The target is the bacterial ribonuclease VapC: MKYLLDTNVLVDYLRKNVRINEDVLESGAGISILTQGELYYGAFKSKAPEVNLVLIDDMISEYGFPVIDIDDKAVLEYARVKANLEEKGKRLEDLDLLIAASALSIKLTLVTRNVKHFERIKGLKLLRV

The starting binder is a nanobody (VHH): QVQLVESGGGLVQAGGSLRLSCAASGSTDGLQVTGWYRQAPGKERELVAAILRDGSTTYYADSVKGRFTISRDNAKNTVYLQMNSLKPEDTAVYYCAAMQPLSTYDYWGQGTQVTVSS

In silico complex, binder last:
Amino acid sequence: MKYLLDTNVLVDYLRKNVRINEDVLESGAGISILTQGELYYGAFKSKAPEVNLVLIDDMISEYGFPVIDIDDKAVLEYARVKANLEEKGKRLEDLDLLIAASALSIKLTLVTRNVKHFERIKGLKLLRV
Amino acid sequence: QVQLVESGGGLVQAGGSLRLSCAASGSTDGLQVTGWYRQAPGKERELVAAILRDGSTTYYADSVKGRFTISRDNAKNTVYLQMNSLKPEDTAVYYCAAMQPLSTYDYWGQGTQVTVSS
Repeated sequence: MKYLLDTNVLVDYLRKNVRINEDVLESGAGISILTQGELYYGAFKSKAPEVNLVLIDDMISEYGFPVIDIDDKAVLEYARVKANLEEKGKRLEDLDLLIAASALSIKLTLVTRNVKHFERIKGLKLLRV
Repeated sequence: QVQLVESGGGLVQAGGSLRLSCAASGSTDGLQVTGWYRQAPGKERELVAAILRDGSTTYYADSVKGRFTISRDNAKNTVYLQMNSLKPEDTAVYYCAAMQPLSTYDYWGQGTQVTVSS
């Protein structure tokens, strides 16, 4: 597995029915448990929560995305990155930091529309979409 | 811009059937979810049934399972709600709604009255 898919990539797929890049899928792609949580939050904010929950689960099942838990290695990376950014007067929201830390902890490339948002994190590999 | 027009409502005796239609016009690209909602007087609007554009996934509220069937004809941009074994508690204004997934914005029809007499 080489890639971790960001929430916005998955939202774009669901909304536009745009296929995820086949090279990314072939190389192995997963999602963070926190990304799954963000998608569910979006479903509960929508006008049709029940249907959107089914859509999310169907997408995860159809592609067979591994859902990656937050473990002690990810939490350690999160703490290190957060402290480094704050020393430099920079901030990211904790969910973004934890997702980035998960990718760092297991050396995954984060697939995102928002490269400028994540590029301040040293060592994090990014693939723009 | 999308317009949704419901039809097929009316008065029917308990145990009867009605078929509602929701015809969509305008740019329908990205409308992956279409649903039927209903609102009875003094109650909140509730989702009754929904269907994906490709027809692969359907949802039904527990109160209508086995009695109502949602379907779609993509050549006509029309979604149908077949309502069988109608009960007085099915009396409501029925609304068609279409949306992109995970959207807080959606398109709504004007509604059609369904009245089920005992």

The site is a largely helical surface of the target. It offers the hydrophobic side chains of Val11, Leu14, Leu39, Val51, Val54, Leu55 and Ile56, the small residues Gly42, Ala43 and Ala48, and polar groups including Arg15, Lys16, Lys47, Glu50 and Asn52. The starting binder lays CDR1 and CDR2 against the helix bearing Val51 and Leu55, while CDR3 reaches Arg15, Lys47 and Asn52. Residues are numbered sequentially along each chain, not by an antibody scheme. All structures and binding outcomes described here come from computation, not measurement.

Trial 1 makes the mutation Met99→Phe in the binder's CDR3, and predicted binding is unchanged. Methionine rests against the target's Ala48, and phenylalanine does the same. The ring is accommodated but finds no new partner, so the starting design is kept.

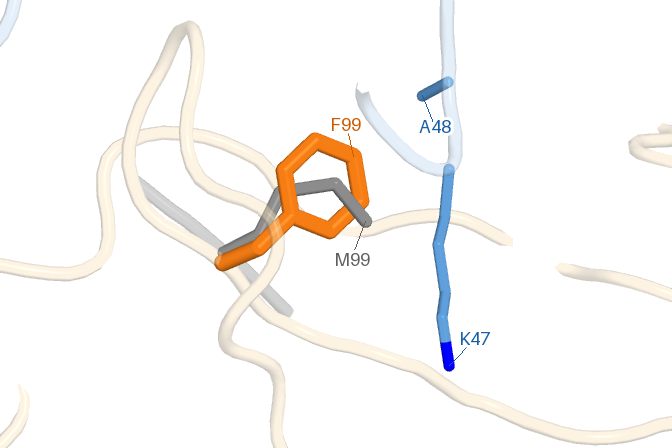
Met99→Phe beside the target's Lys47 and Ala48, with the old side chain in gray, the new one in orange and target residues in blue. Only one of the repeated predictions is pictured each time, with dashes for its possible hydrogen bonds; a bond that most other predictions lack is treated as absent in the text.

Trial 2 introduces Pro101→Met, also in CDR3, and computed binding goes down. Proline lies against the target's Leu14, Arg15 and Leu55, and its backbone hydrogen-bonds to Arg15. With methionine, the binder cannot be placed reliably. Proline's ring restricts the backbone, so it may hold the loop in a shape that a flexible side chain cannot maintain. Pro101 stays.

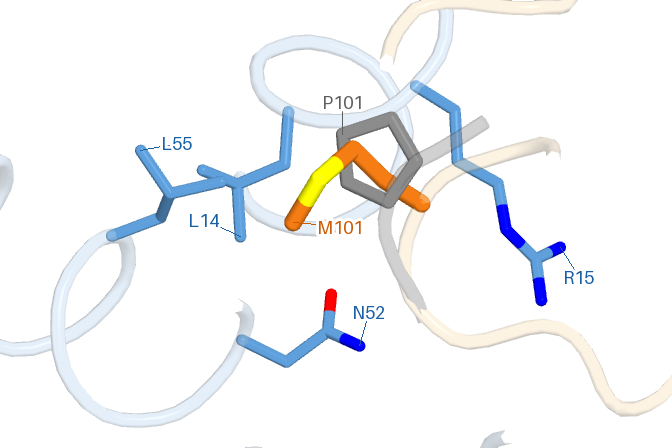
Pro101→Met with the target's Leu14, Arg15, Asn52 and Leu55.

Trial 3 combines Gln32→Glu in CDR1 with Leu102→Phe and Asp106→Met in CDR3. The modelled interaction gets stronger. Leu102 sat against the target's Gly42, Ala43 and Asn52; phenylalanine keeps these neighbors and also reaches Val11, Leu14, Leu39 and Ile56, apparently filling a hydrophobic pocket. Its backbone still hydrogen-bonds to Asn52, though no longer to Arg15. Glu32 settles against the target's Lys16, where glutamine only grazed nearby residues, and Met106 leans on Lys47 as aspartate did. Elsewhere, the binder's Leu47 meets Glu50 and its Thr57 meets Leu55. The pocket is an attractive explanation, but this trial cannot separate the mutations. All three are carried forward.

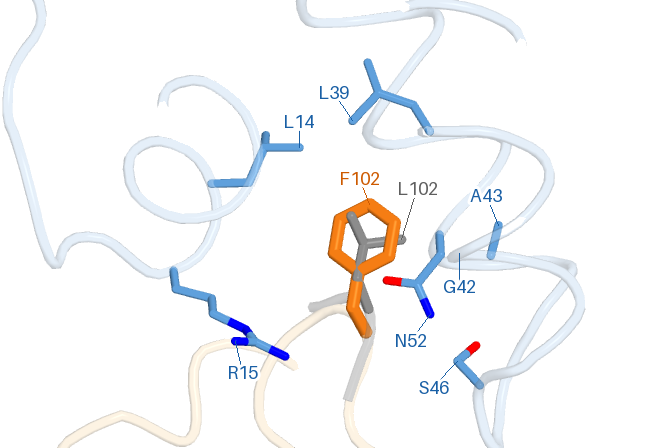
Leu102→Phe among the target's Leu14, Arg15, Leu39, Gly42, Ala43, Ser46 and Asn52.

In trial 4, Thr58→Val in CDR2 is predicted to strengthen binding. Threonine only brushes the target's Val54, and valine is in similarly light contact with Val51, Val54 and Leu55. Exchanging a hydroxyl for a methyl group may suit this nonpolar helix face. However, the binder's Ala50 draws back from Val51, and its Thr57 loses both the contact with Leu55 and a hydrogen bond to the target's Asp58, so the contacts do not readily explain the gain. Val58 joins the best design so far.

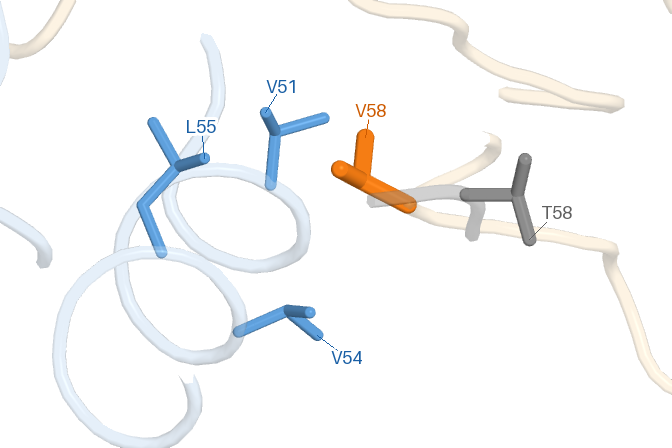
Thr58→Val next to the target's Val51, Val54 and Leu55.

Trial 5 changes three CDR3 residues, Pro101→Ala, Ser103→Trp and Tyr105→Arg, and predicted binding is sharply reduced. Beforehand, Pro101 is seated on Leu14, Arg15 and Leu55, Ser103 forms a backbone-to-backbone hydrogen bond with the target's Lys47, and Tyr105 skims that lysine. Afterward, no dependable bound arrangement emerges. Losing proline, adding bulk and placing a positive charge near a lysine could each contribute. None is retained.

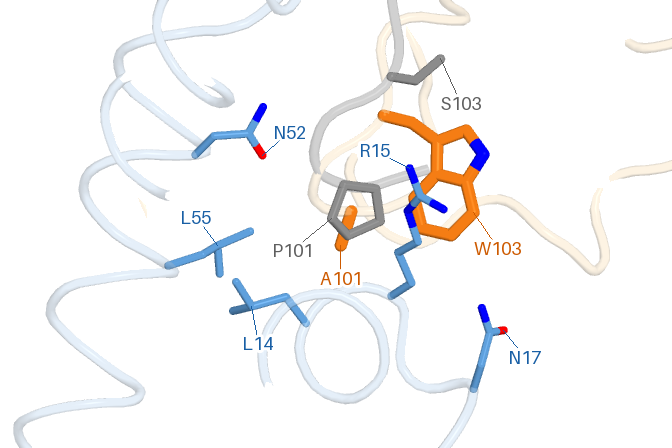
Ser103→Trp and Pro101→Ala with the target's Leu14, Arg15, Asn17, Asn52 and Leu55.

Trial 6 tests Ser103→Asp alone, and the modelled interaction gets weaker. Aspartate preserves the backbone bond to Lys47 and adds a salt bridge to the target's Arg15, which would ordinarily look favorable. Yet the binder's Pro101 loses touch with Leu14. Fitting a larger side chain beside Arg15 may shift the loop at a cost that the ion pair does not repay. Serine is kept.

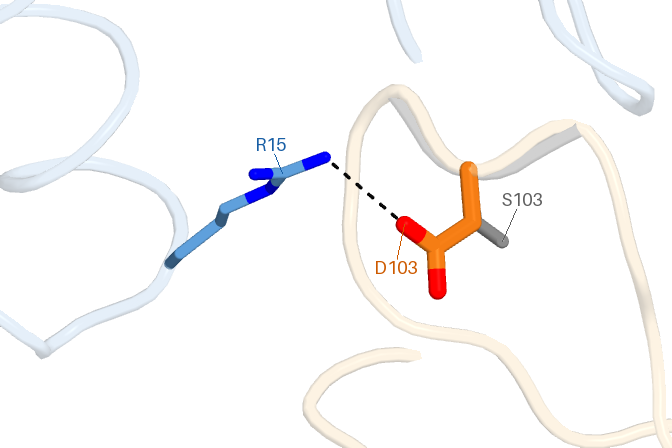
Ser103→Asp beside the target's Arg15.

With Phe102→Val in trial 7, computed binding goes down. The backbone keeps its hydrogen bond to the target's Asn52 and regains the one to Arg15, but the short side chain rests only on Gly42. It no longer reaches Val11, Leu14, Leu39, Ala43 or Ile56. Since valine is itself hydrophobic, this suggests that the pocket also demands sufficient size. Phe102 remains.

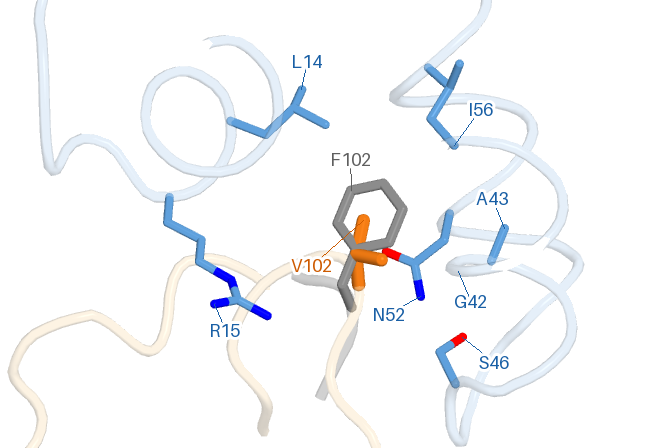
Phe102→Val with the target's Leu14, Arg15, Gly42, Ala43, Ser46, Asn52 and Ile56.

Trial 8 pairs Val33→Thr in CDR1 with Thr104→Ser in CDR3, and predicted binding is reduced. Val33 sits against the target's Val51, whereas threonine merely grazes Val51 and Leu55. Thr104 lightly touches Lys45, Ser46 and Lys47, and serine retains only the faint contact with Lys47. The binder's Met99 also leaves Ala48. A hydroxyl facing the nonpolar helix is a plausible cause, although either mutation could be responsible. Both are discarded.

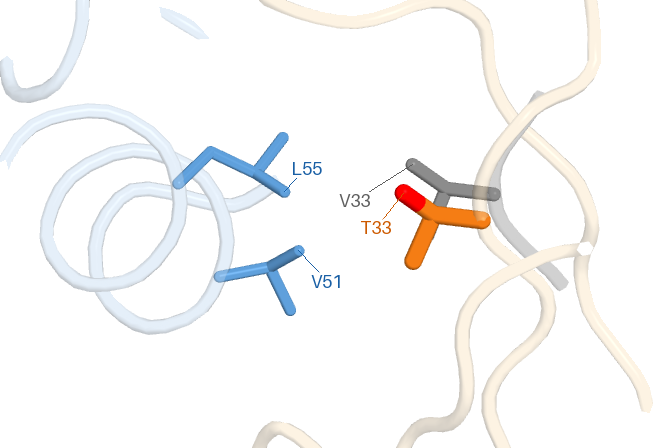
Val33→Thr facing the target's Val51 and Leu55.

Trial 9 brings together Pro101→Glu, Thr104→Val and Met106→Leu in CDR3. The modelled interaction gets much weaker. The new design has no trustworthy position on the target, so nothing can be said about what replaces the contacts of Pro101, or those of Thr104 and Met106 around Lys47. Glutamate might complement Arg15, but it would also bring a charge toward Leu14 and Leu55 and remove proline's constraint. The best design so far is unaltered.

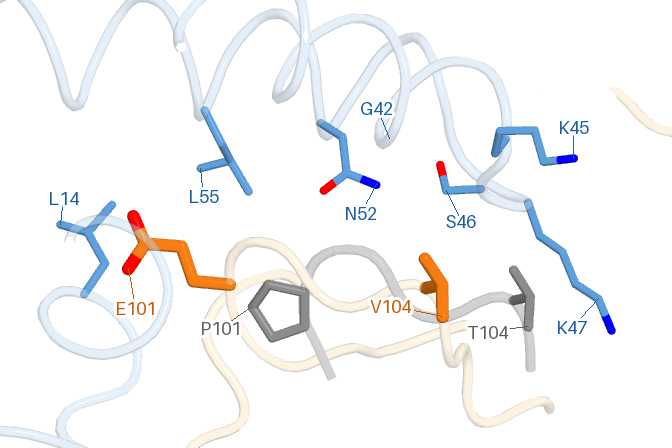
Pro101→Glu and Thr104→Val with the target's Leu14, Gly42, Lys45, Ser46, Lys47, Asn52 and Leu55.

In trial 10, Ser103→Phe is predicted to weaken binding greatly. The ring lies against the target's Arg15, but the backbone hydrogen bond to Lys47 disappears. The disturbance spreads along the binder's loop: Met99 loses Ala48, and Phe102 loses Val11 and Leu39. Bulk at position 103 seems to pry the neighboring phenylalanine partly out of its pocket, and the mutation is dropped.

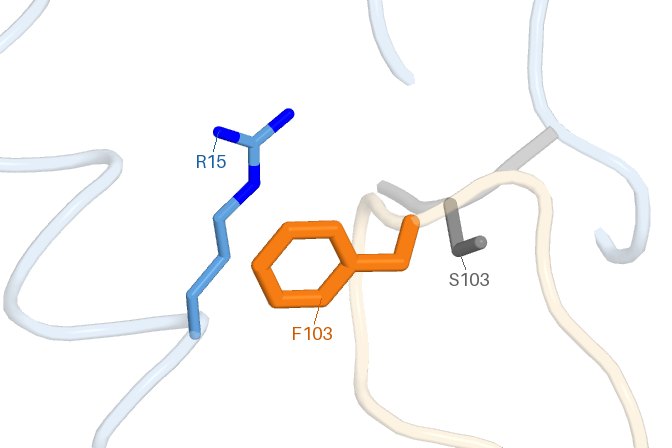
Ser103→Phe beside the target's Arg15.

Trial 11 couples Ala50→Phe in CDR2 with Phe102→Leu, and predicted binding is essentially unchanged. Alanine scarcely reaches the target's Val51, while Phe50 covers Val51, Val54 and Leu55. Leu102 gives up Leu14, Leu39 and Ile56, but keeps Val11, Gly42, Ala43 and Asn52 and restores the backbone bond to Arg15. Nearby, the binder's Leu47 gains Val51 as Val33 loses it, and Tyr59 moves from Glu50 to Val54. Better coverage of the helix may offset a less well filled pocket, though neither effect is isolated. The pair is not adopted.

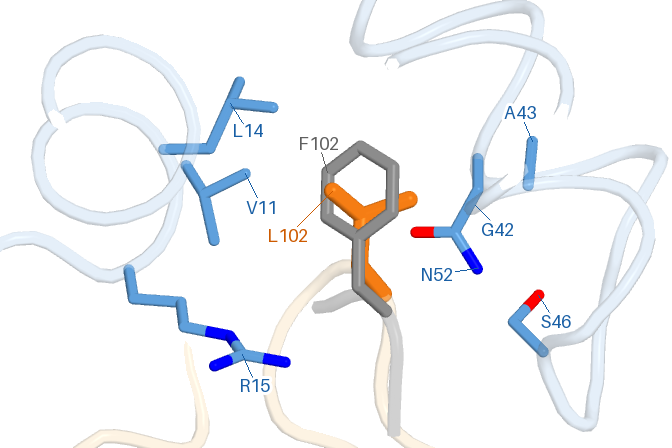
Phe102→Leu among the target's Val11, Leu14, Arg15, Gly42, Ala43, Ser46 and Asn52.

Trial 12 makes Ser103→Asn, and computed binding goes down. Asparagine hydrogen-bonds to the target's Arg15 and keeps the backbone bond to Lys47, but Pro101 again separates from Leu14. Neutral asparagine thus behaves like charged aspartate. Together with the phenylalanine result, this points to size more than charge as the difficulty, and Ser103 stays.

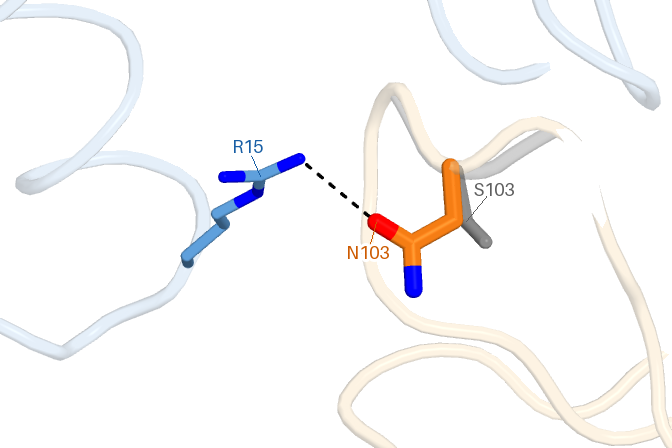
Ser103→Asn beside the target's Arg15.

Trial 13 applies Met99→Phe and Gln100→Glu in CDR3, and predicted binding is improved. Phe99 contacts the target's Ala48 and Val51, just as methionine does by this stage. Glu100 lies along Arg15 as glutamine did and adds a salt bridge, supplying a complementary charge with almost no change in shape. Met99→Phe made no difference in trial 1, so glutamate is the likelier contributor, but that comparison used an earlier design and Glu100 is not tested alone. Both mutations enter the best design so far.

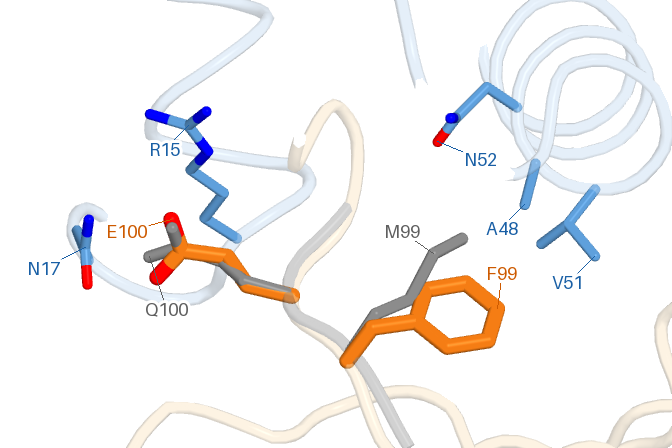
Met99→Phe and Gln100→Glu with the target's Arg15, Asn17, Ala48, Val51 and Asn52.

Trial 14 combines Ala50→Pro in CDR2 with Pro101→Ser and Tyr105→Arg in CDR3. Computed binding goes down steeply. Ala50 and Tyr105 have only marginal contacts, with the target's Val51 and Lys47 respectively, while Pro101 is firmly engaged. The mutant yields no credible complex, like every other design lacking Pro101, although a new proline at position 50 could also distort the binder's strand. All three mutations are set aside.

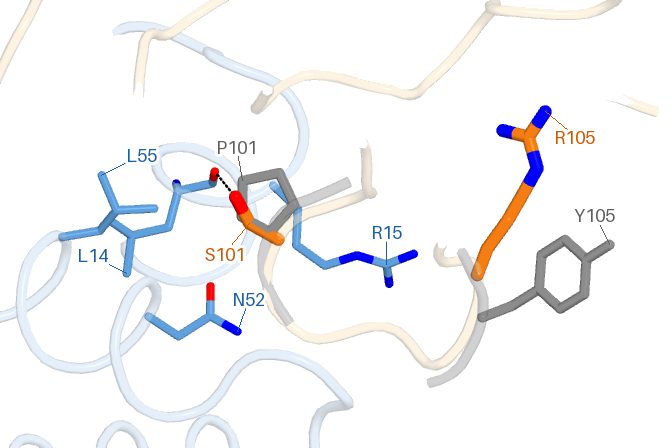
Pro101→Ser and Tyr105→Arg with the target's Leu14, Arg15, Asn52 and Leu55.

Trial 15 makes Phe102→Leu and Met106→His, and the modelled interaction gets weaker. Leucine again falls short of the target's Leu14, Leu39 and Ile56, this time without Phe50 or a restored bond to Arg15. Histidine rests on Lys47 as methionine did, and the binder's Phe99 loses Val51. An underfilled pocket would fit the other results at position 102, but histidine may share the responsibility. Neither mutation is kept.

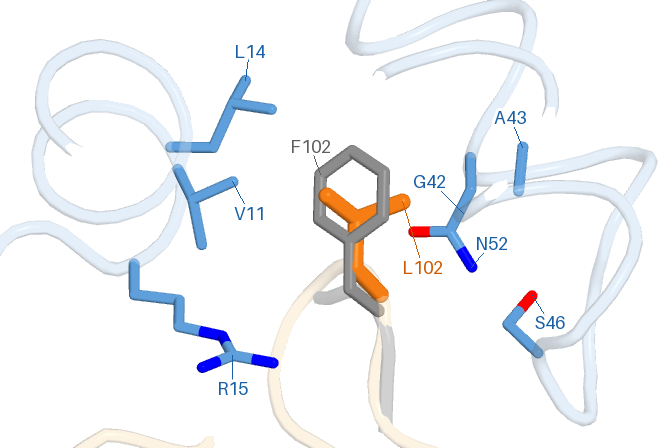
Phe102→Leu with the target's Val11, Leu14, Arg15, Gly42, Ala43, Ser46 and Asn52.

The best design overall comes from trial 13. It carries Gln32→Glu, Thr58→Val, Met99→Phe, Gln100→Glu, Leu102→Phe and Asp106→Met. Its interface is modelled with confidence, and its predicted binding is far stronger than that of the starting nanobody.

Its sequence is: QVQLVESGGGLVQAGGSLRLSCAASGSTDGLEVTGWYRQAPGKERELVAAILRDGSTVYYADSVKGRFTISRDNAKNTVYLQMNSLKPEDTAVYYCAAFEPFSTYMYWGQGTQVTVSS

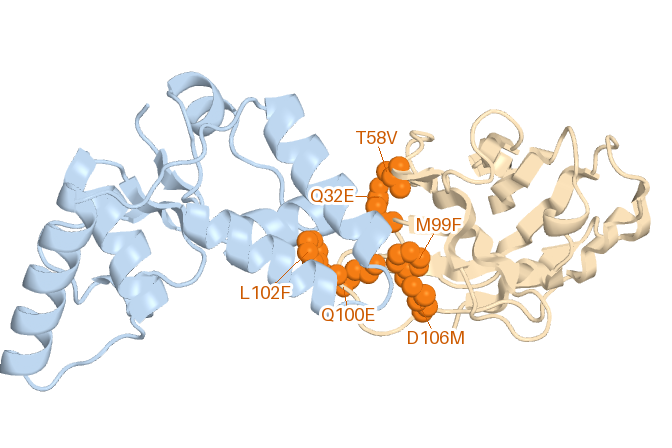
The whole final complex, with the target in pale blue, the binder in pale orange and side chains that differ from the start as orange spheres.

Against this target, the predictions favor an interface centered on CDR3. Binder position 101 calls for proline, set against the target's Leu14, Arg15 and Leu55. Position 102 calls for a large hydrophobic side chain, with phenylalanine reaching furthest into the pocket lined by Val11, Leu14, Leu39 and Ile56. Position 103 does best as a small serine whose backbone bonds to Lys47. Glutamate at 100 appears to suit Arg15, and position 99 accepts methionine or phenylalanine. Glu32 and Met106 accompany a predicted gain, but their separate value is unknown.

Around this core, the models favor nonpolar binder residues, such as Val33 and Val58, facing the target's Val51 and Leu55. They disfavor replacing Pro101, shrinking Phe102 without compensation elsewhere, and enlarging Ser103, even when the larger residue offers a new salt bridge or hydrogen bond.